# Nanobody mutations against a Paenibacillaceae N-acetyltransferase

The target is an N-acetyltransferase from Paenibacillaceae, possibly a single domain of the enzyme.

Target sequence: MNGNGNEDEVRSGSGSADDIVAEKQGNGYVLKGPEGQAGEITYRPADAATWILDHTYVDPRYRGGNLAKRLLNLVVGEARAKGIKIIPACSYALAQFRRNAEYADVWKQ

Starting nanobody, numbered sequentially along the chain: QVQLQESGGGLVQAGDSLRLSCAASGRNASDAYMGWFRQAPGKEREFVAASTGFRLLADSVKGRFTISRNNAKNTVYLQMNSLKPEDTAVYYCVARGYDGFGFFPYADSYDYWGQGTQVTVSS

Predicted complex (target, then binder):
């Protein structure tokens, strides 16, 4: 006989960390979840002080949470730390910049 | 206003595992972004891992280390597997609040630092 137990997905109850891992990948970040890629955000340099943020995606299985905003905040945090302004060229980022004054310091109009 | 209490360091052999813990207390501890930095002798402090709503890991430890957080206890854990002599360092638990400017791999982004716990990996 064998005691071959296959994978159990065990999750802590309240108080556990998210199962989503974010990784820097090129000019942007990818989110990896238990079932594969959960999202991504990308930007490209427009010049030495400006990025164009051109793509934001979150897998539908994870929508309804704050994952897209948390992805945006990774890019915004990096831009602030590096003295970069952002042109929000994807619809999600543009909407967030319009709605939230907290992004005004990085918004390249 | 955040106090950090670390535990779990020690002397181990290459290939071994260790688990570090860091409990946060004080006002707003539940809202703190938490993570780990390390400093090897003669080197600058190096980002290891953060829990900021996502798990973020330094490339040097990806695949070997895992960060997790128990929000009910305001405790963050660093599970370190497949340890190498290069992982020898003092490991610091770090925290910052939501406000202010900061970026997760920069040491200056963290307002609160633990005392550090020594991890030594012999070959």
């Amino acid at each position: 006989m064998n005691g071959n137990g296959n994978e159990d997905e065990v999750r802590s109850g309240s108080g556990s960390a998210d199962d989503i891992v974010a990784e820097k990948q090129g000019n942007g970040y990818v989110l990896k979840g238990p079932e594969g890629q959960a999202g991504e955000i990308t930007y490209r340099p427009a010049d030495a002080a400006t990025w164009i943020l051109d793509h934001t995606y979150v897998d539908p299985r994870y929508r309804g949470g704050n994952l897209a905003k948390r992805l945006l905040n990774l890019v915004v945090g990096e831009a602030r730390a590096k003295g970069i302004k952002i042109i929000p060229a994807c619809s999600y980022a543009l909407a967030q910049f319009r709605r939230n004054a907290e992004y005004a310091d990085v918004w390249k109009q | 206003q955040v106090q950090l209490q670390e535990s779990g360091g020690g002397l181990v052999q290459a290939g071994d595992s260790l688990r570090l813990s860091c409990a946060a207390s004080g006002r707003n501890a539940s809202d703190a972004y938490m993570g780990w930095f390390r400093q090897a002798p003669g080197k600058e402090r190096e980002f290891v891992a953060a829990s900021t709503g996502f798990r973020l890991l330094a490339d040097s430890v990806k695949g070997r280390f895992t960060i997790s957080r128990n929000n009910a206890k305001n405790t963050v854990y660093l599970q370190m597997n497949s340890l190498k002599p290069e992982d020898t360092a003092v490991y610091y638990c770090v925290a910052r609040g939501y406000d202010g400017f900061g970026f997760f791999p920069y040491a200056d982004s963290y307002d609160y630092w633990g005392q550090g716990t020594q991890v030594t990996v012999s070959s």

The target's site joins strand residues Ile20 to Lys24, Tyr29 and Leu31 with a helical face running from Leu67 to Lys82. Initially, the nanobody's CDR2 lay between strand and helix, while CDR3 aromatics contacted mainly the helix.

All binding outcomes here come from computed assessments of predicted structures, and nothing was measured. Each candidate was built on and compared with the working design, the best so far, and only improvements were carried forward.

## F104Y

F104Y in CDR3 was predicted to boost binding and entered the working design. The pose shifted, but tyrosine packed against target Tyr29 and Leu74 just as phenylalanine had, so the contacts leave the gain unexplained.

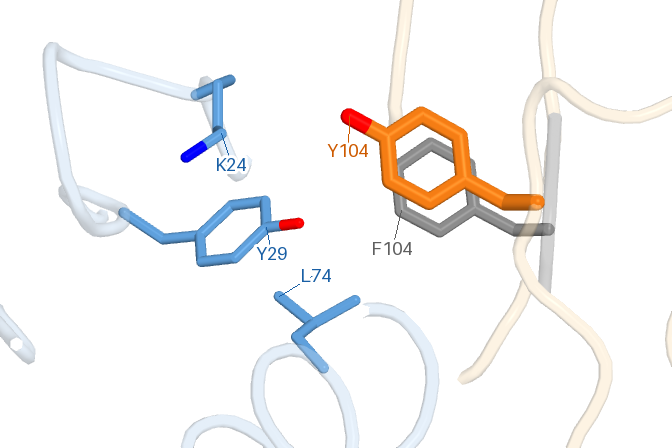
F104Y beside target Lys24, Tyr29 and Leu74, with the old side chain gray, the new one orange and target residues blue. These views use one predicted model apiece and draw its polar contacts as dashes; only those that persist from model to model count as bonds in the text.

## R55T/F103P

Predicted binding fell sharply with R55T/F103P, and no reliable complex emerged. CDR2's Arg55 had hydrogen-bonded to the backbone of target Asp18, Ile20 and Ala22, while CDR3's Phe103 covered target Gly77, Glu78 and Ala81. Threonine has less reach and proline constrains a loop, so either could have been responsible.

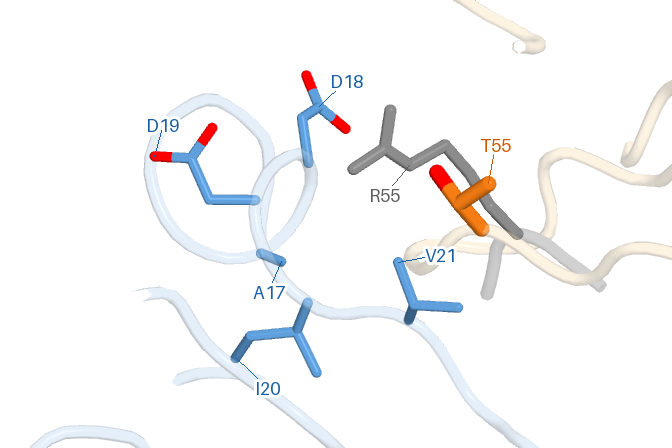
R55T near target Asp18, Asp19, Ile20 and Val21.

## G53Q

G53Q was predicted to diminish binding greatly. The backbone of CDR2's Gly53 had hydrogen-bonded to target Arg70, and the candidate could not be docked with confidence. A side chain here may have been hard to accommodate in this version of the interface.

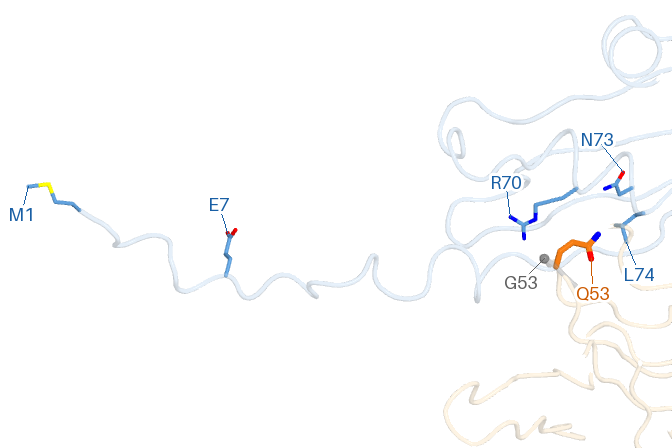
G53Q near target Arg70, Asn73 and Leu74.

## T52R

A large loss of binding was predicted for T52R. Thr52 in CDR2 had no persistent target contact, yet replacing it left the binding mode uncertain. A long, charged arginine may have disturbed the neighboring loop residues.

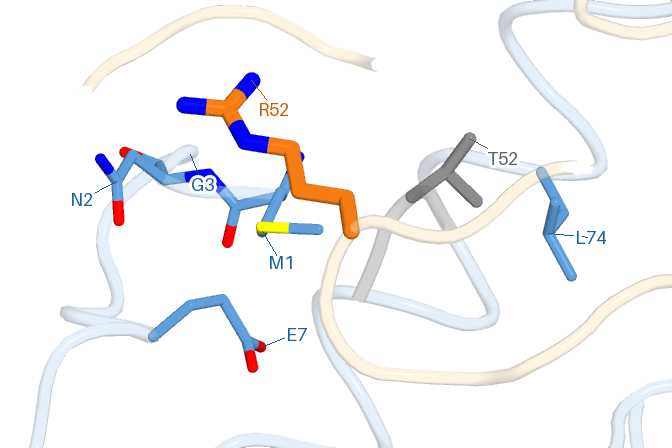
T52R overlaid on the earlier pose, with target Met1, Glu7 and Leu74.

## F54G/F101K

Together, F54G and F101K severely diminished predicted binding, leaving no dependable pose. CDR2's Phe54 had nestled among target Ile20, Ala22, Leu31, Leu67, Arg70, Leu71 and Leu74, a largely hydrophobic pocket that glycine cannot fill. CDR3's Phe101 had rested on target Arg80, which might repel lysine. Neither effect was isolated.

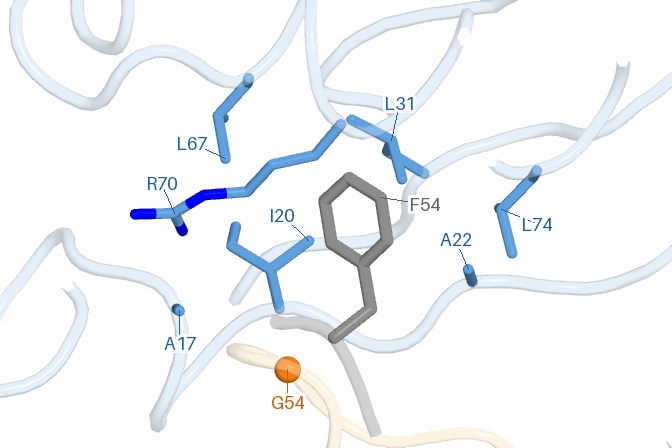
F54G overlaid on the earlier pose, with target Ile20, Leu31, Leu67 and Leu74.

## G53Y/R55Y

G53Y/R55Y was also expected to diminish binding heavily, and no convincing complex formed. Two bulky rings may have crowded the CDR2 segment that had hydrogen-bonded to target Arg70, Asp18, Ile20 and Ala22. The positive charge near target Asp19 was removed too.

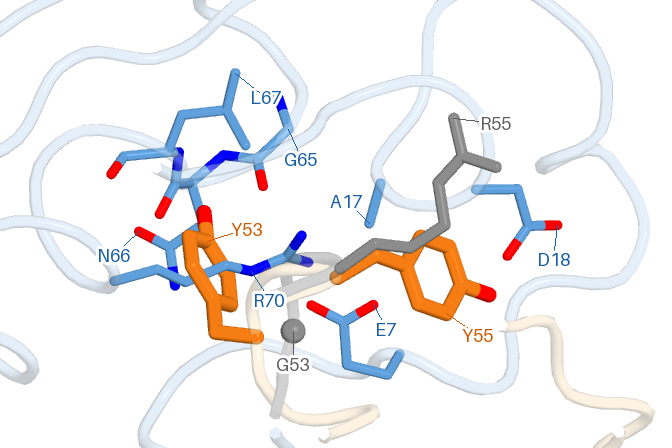
G53Y/R55Y overlaid on the earlier pose, with target Asp18, Leu67 and Arg70.

## F103W/Y106H

The CDR3 pair F103W/Y106H was predicted to diminish binding. In a shifted pose, Trp103 traded phenylalanine's contacts with target Gly77, Glu78 and Ala81 for packing on Leu74 and a backbone hydrogen bond with Asn73. The smaller His106 lost tyrosine's hold on target Ala81. New contacts from nanobody Phe101 to target Glu102 and Tyr103 apparently did not compensate.

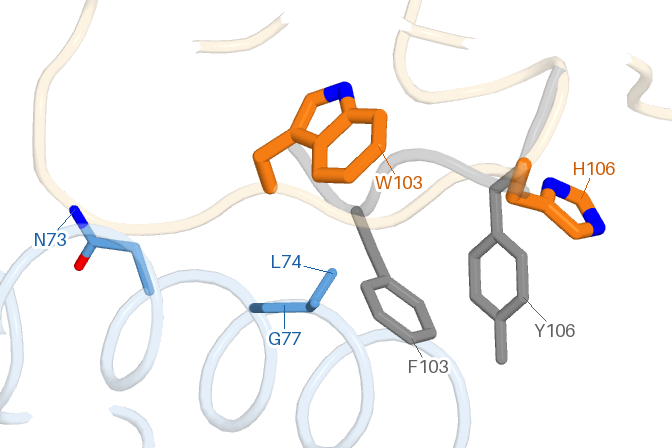
F103W/Y106H with target Asn73, Leu74 and Gly77, the old binder overlaid on the new pose.

## L56I/Y104F

With L56I/Y104F, predicted binding dropped steeply. CDR2's Leu56 had packed on target Ala22, whereas isoleucine only grazed Ala22 and Leu74. The restored Phe104 left target Leu74 and merely brushed Tyr29. The pose moved, bringing nanobody Phe101 onto target Glu102. Undoing F104Y probably contributed, and isoleucine's different branching may have fitted poorly.

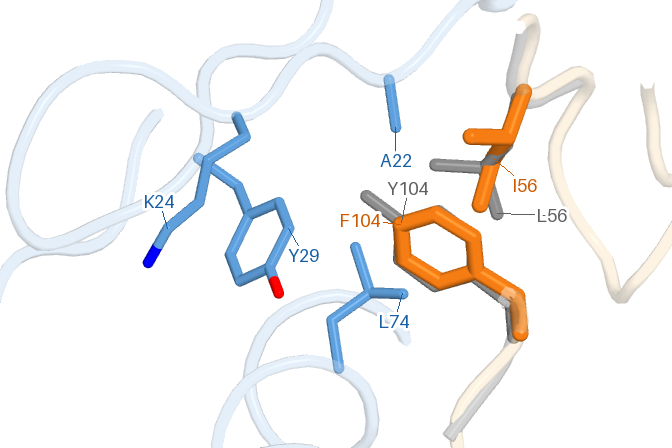
L56I/Y104F near target Ala22, Lys24, Tyr29 and Leu74.

## Y33N

Y33N in CDR1 was predicted to diminish binding substantially. Neither residue touched the target consistently, but the pose changed: nanobody Gly53 lost its hydrogen bond to target Arg70, and nanobody Phe101 met target Glu102. Tyr33 may therefore help support the binding loops.

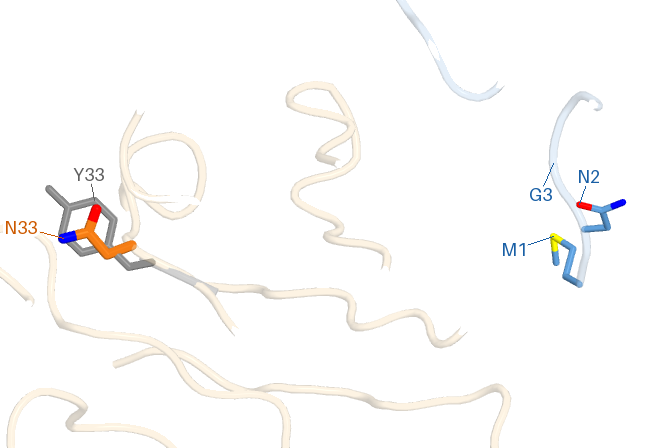
Y33N with target Met1, Asn2 and Gly3.

## Y98F/F103G

Modelled binding declined drastically for Y98F/F103G in CDR3, which yielded no trustworthy pose. Tyr98 had made no lasting target contact and lost only a hydroxyl. Glycine removed the entire ring covering target Gly77, Glu78 and Ala81, making it the likelier cause.

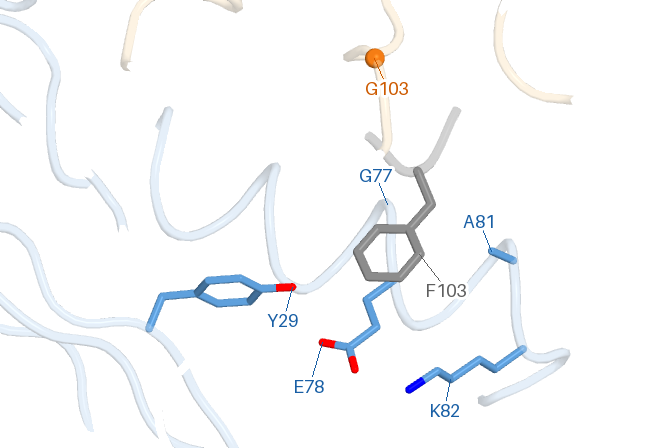
F103G overlaid on the earlier pose, with target Gly77, Glu78 and Ala81.

## F103G

F103G alone was enough to diminish predicted binding greatly. Glycine only skimmed target Asn73 and Gly77. As the nanobody shifted, its Gly53, Phe54 and Tyr104 lost target Arg70, Leu71 and Tyr29, respectively. Its Thr52 and Gly100 gained backbone hydrogen bonds to target Arg70 and Asn73, and its Tyr106 reached target Gly77. These seemed poor substitutes for a ring against the helix.

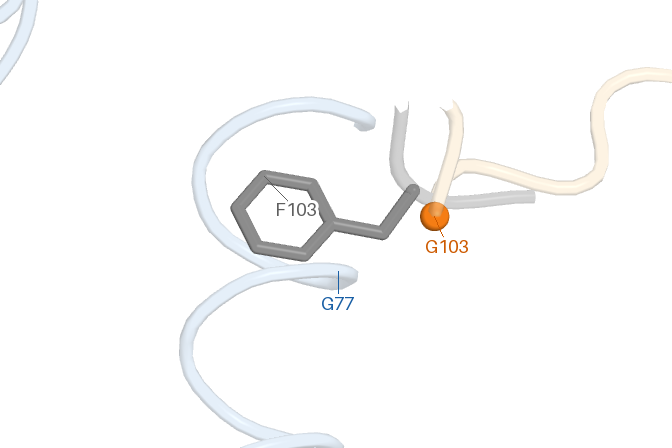
F103G with target Gly77, the old binder overlaid on the new pose.

## F101L/G102Y

The prediction for F101L/G102Y was a major loss of binding, with no well-defined complex. In CDR3, leucine replaced the ring resting on target Arg80, and tyrosine replaced a glycine that lightly touched target Gly77. Crowding against the helix or lost loop flexibility could explain the result.

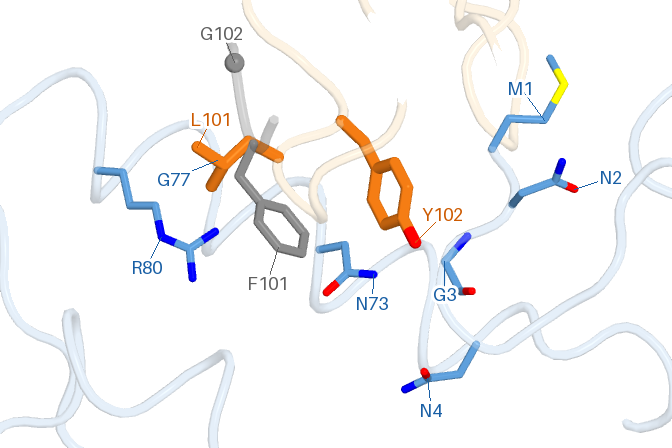
F101L/G102Y overlaid on the earlier pose, with target Asn73, Gly77 and Arg80.

## R55K/F101Q

R55K/F101Q boosted predicted binding, and both mutations joined the working design. In an adjusted pose, Lys55 kept the positive charge, the backbone hydrogen bonds to target Asp18, Ile20 and Ala22, and the Val21 contact, while packing on Asp18 instead of Asp19. Gln101 did not maintain phenylalanine's contact with target Arg80, suggesting that ring was dispensable. The contacts do not reveal which mutation helped.

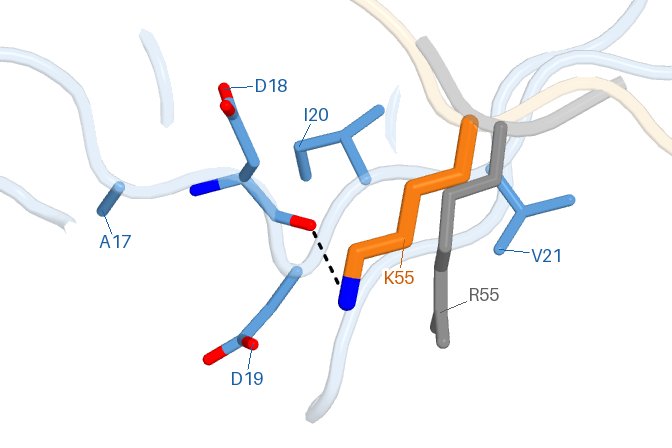
R55K near target Asp18, Asp19, Ile20 and Val21.

## G53Q/F103W

G53Q/F103W was predicted to boost binding and was carried forward. Gln53 preserved the backbone hydrogen bond to target Arg70. Trp103 kept target Gly77 and Glu78, gave up Ala81, added packing on Lys24 and Lys82, and hydrogen-bonded to Tyr29. The pose shifted, and nanobody Phe54 lost target Leu67.

Tryptophan's broad ring and NH donor plausibly suit this gap between strand and helix. However, both mutations had appeared in unsuccessful candidates, so the gain probably depended on their pairing or on R55K/F101Q.

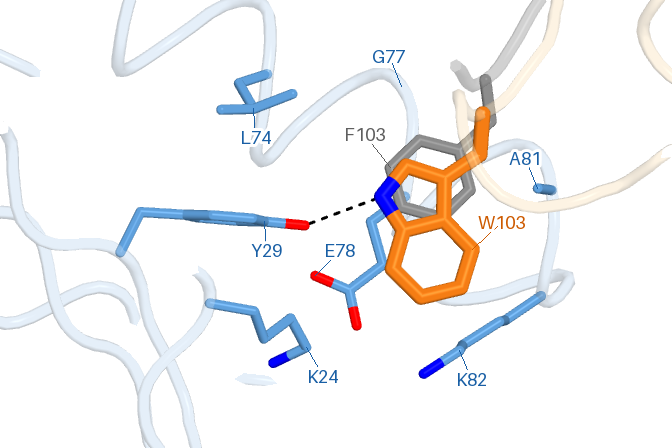
F103W among target Lys24, Tyr29, Gly77, Glu78 and Lys82.

## S30Y/Y98K

S30Y/Y98K left predicted binding essentially unchanged and was not kept. Although the pose moved, neither CDR1 position 30 nor CDR3 position 98 engaged the target steadily before or after, which may explain their tolerance.

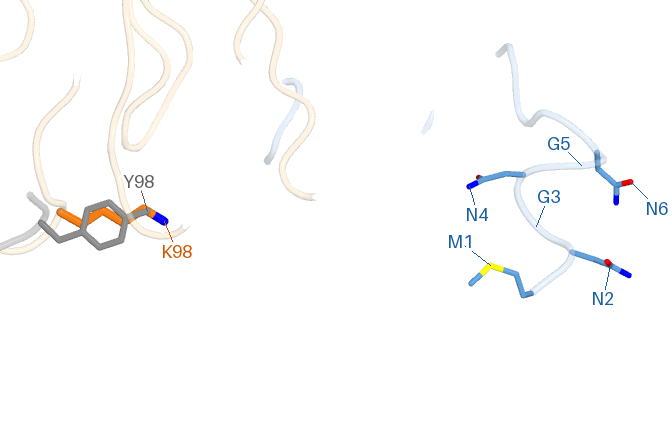
Y98K with target residues Met1 to Asn6.

## D99V/G102D

D99V/G102D was predicted to diminish binding severely, and its placement was unresolved. In CDR3, Asp99 had lacked a stable target contact, and Gly102 had just brushed target Gly77. As with tyrosine, a side chain at 102 may have crowded the helix or strained the loop, but neither was tested alone.

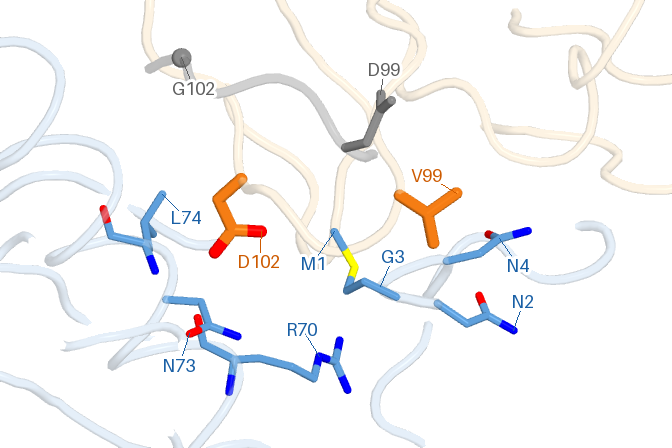
D99V/G102D overlaid on the earlier pose, with target Arg70, Asn73 and Leu74.

## The resulting design and what the target favors

The best design carried G53Q/R55K/F101Q/F103W/F104Y. Its interface was modelled confidently, and it was predicted to bind far better than the starting nanobody.

Final sequence: QVQLQESGGGLVQAGDSLRLSCAASGRNASDAYMGWFRQAPGKEREFVAASTQFKLLADSVKGRFTISRNNAKNTVYLQMNSLKPEDTAVYYCVARGYDGQGWYPYADSYDYWGQGTQVTVSS

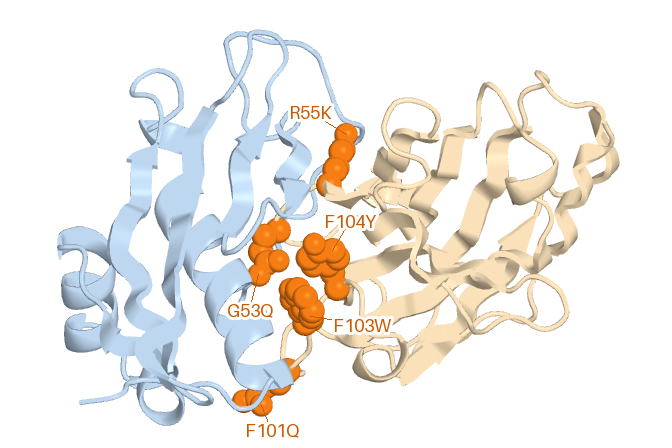
The final complex, with the target pale blue, the nanobody pale orange and mutated side chains as orange spheres.

In CDR2, the predictions favor Phe54 in the hydrophobic pocket between strand and helix, Leu56 against target Ala22, and a backbone at 53 that can hydrogen-bond to target Arg70. Position 55 suited a long, basic residue, with the final lysine packing on target Val21 and pairing backbones with Ala22. Framework Lys62 supplied a salt bridge to target Glu23, though it was never varied.

In CDR3, they favor a large aromatic at 103 over target Gly77 and Glu78, Tyr104 against target Tyr29 and Leu74, and Tyr106 on target Ala81. Position 101 accepted polar glutamine, which lay against target Arg80 in the final model. Trp103 and Gln53 are supported only together, in the final background.

The predictions argue against removing the ring at 103 and, less directly, against shrinking Phe54 or enlarging Gly102. They also discourage T52R and Y33N, which were costly even though the original residues had no steady contact with the target.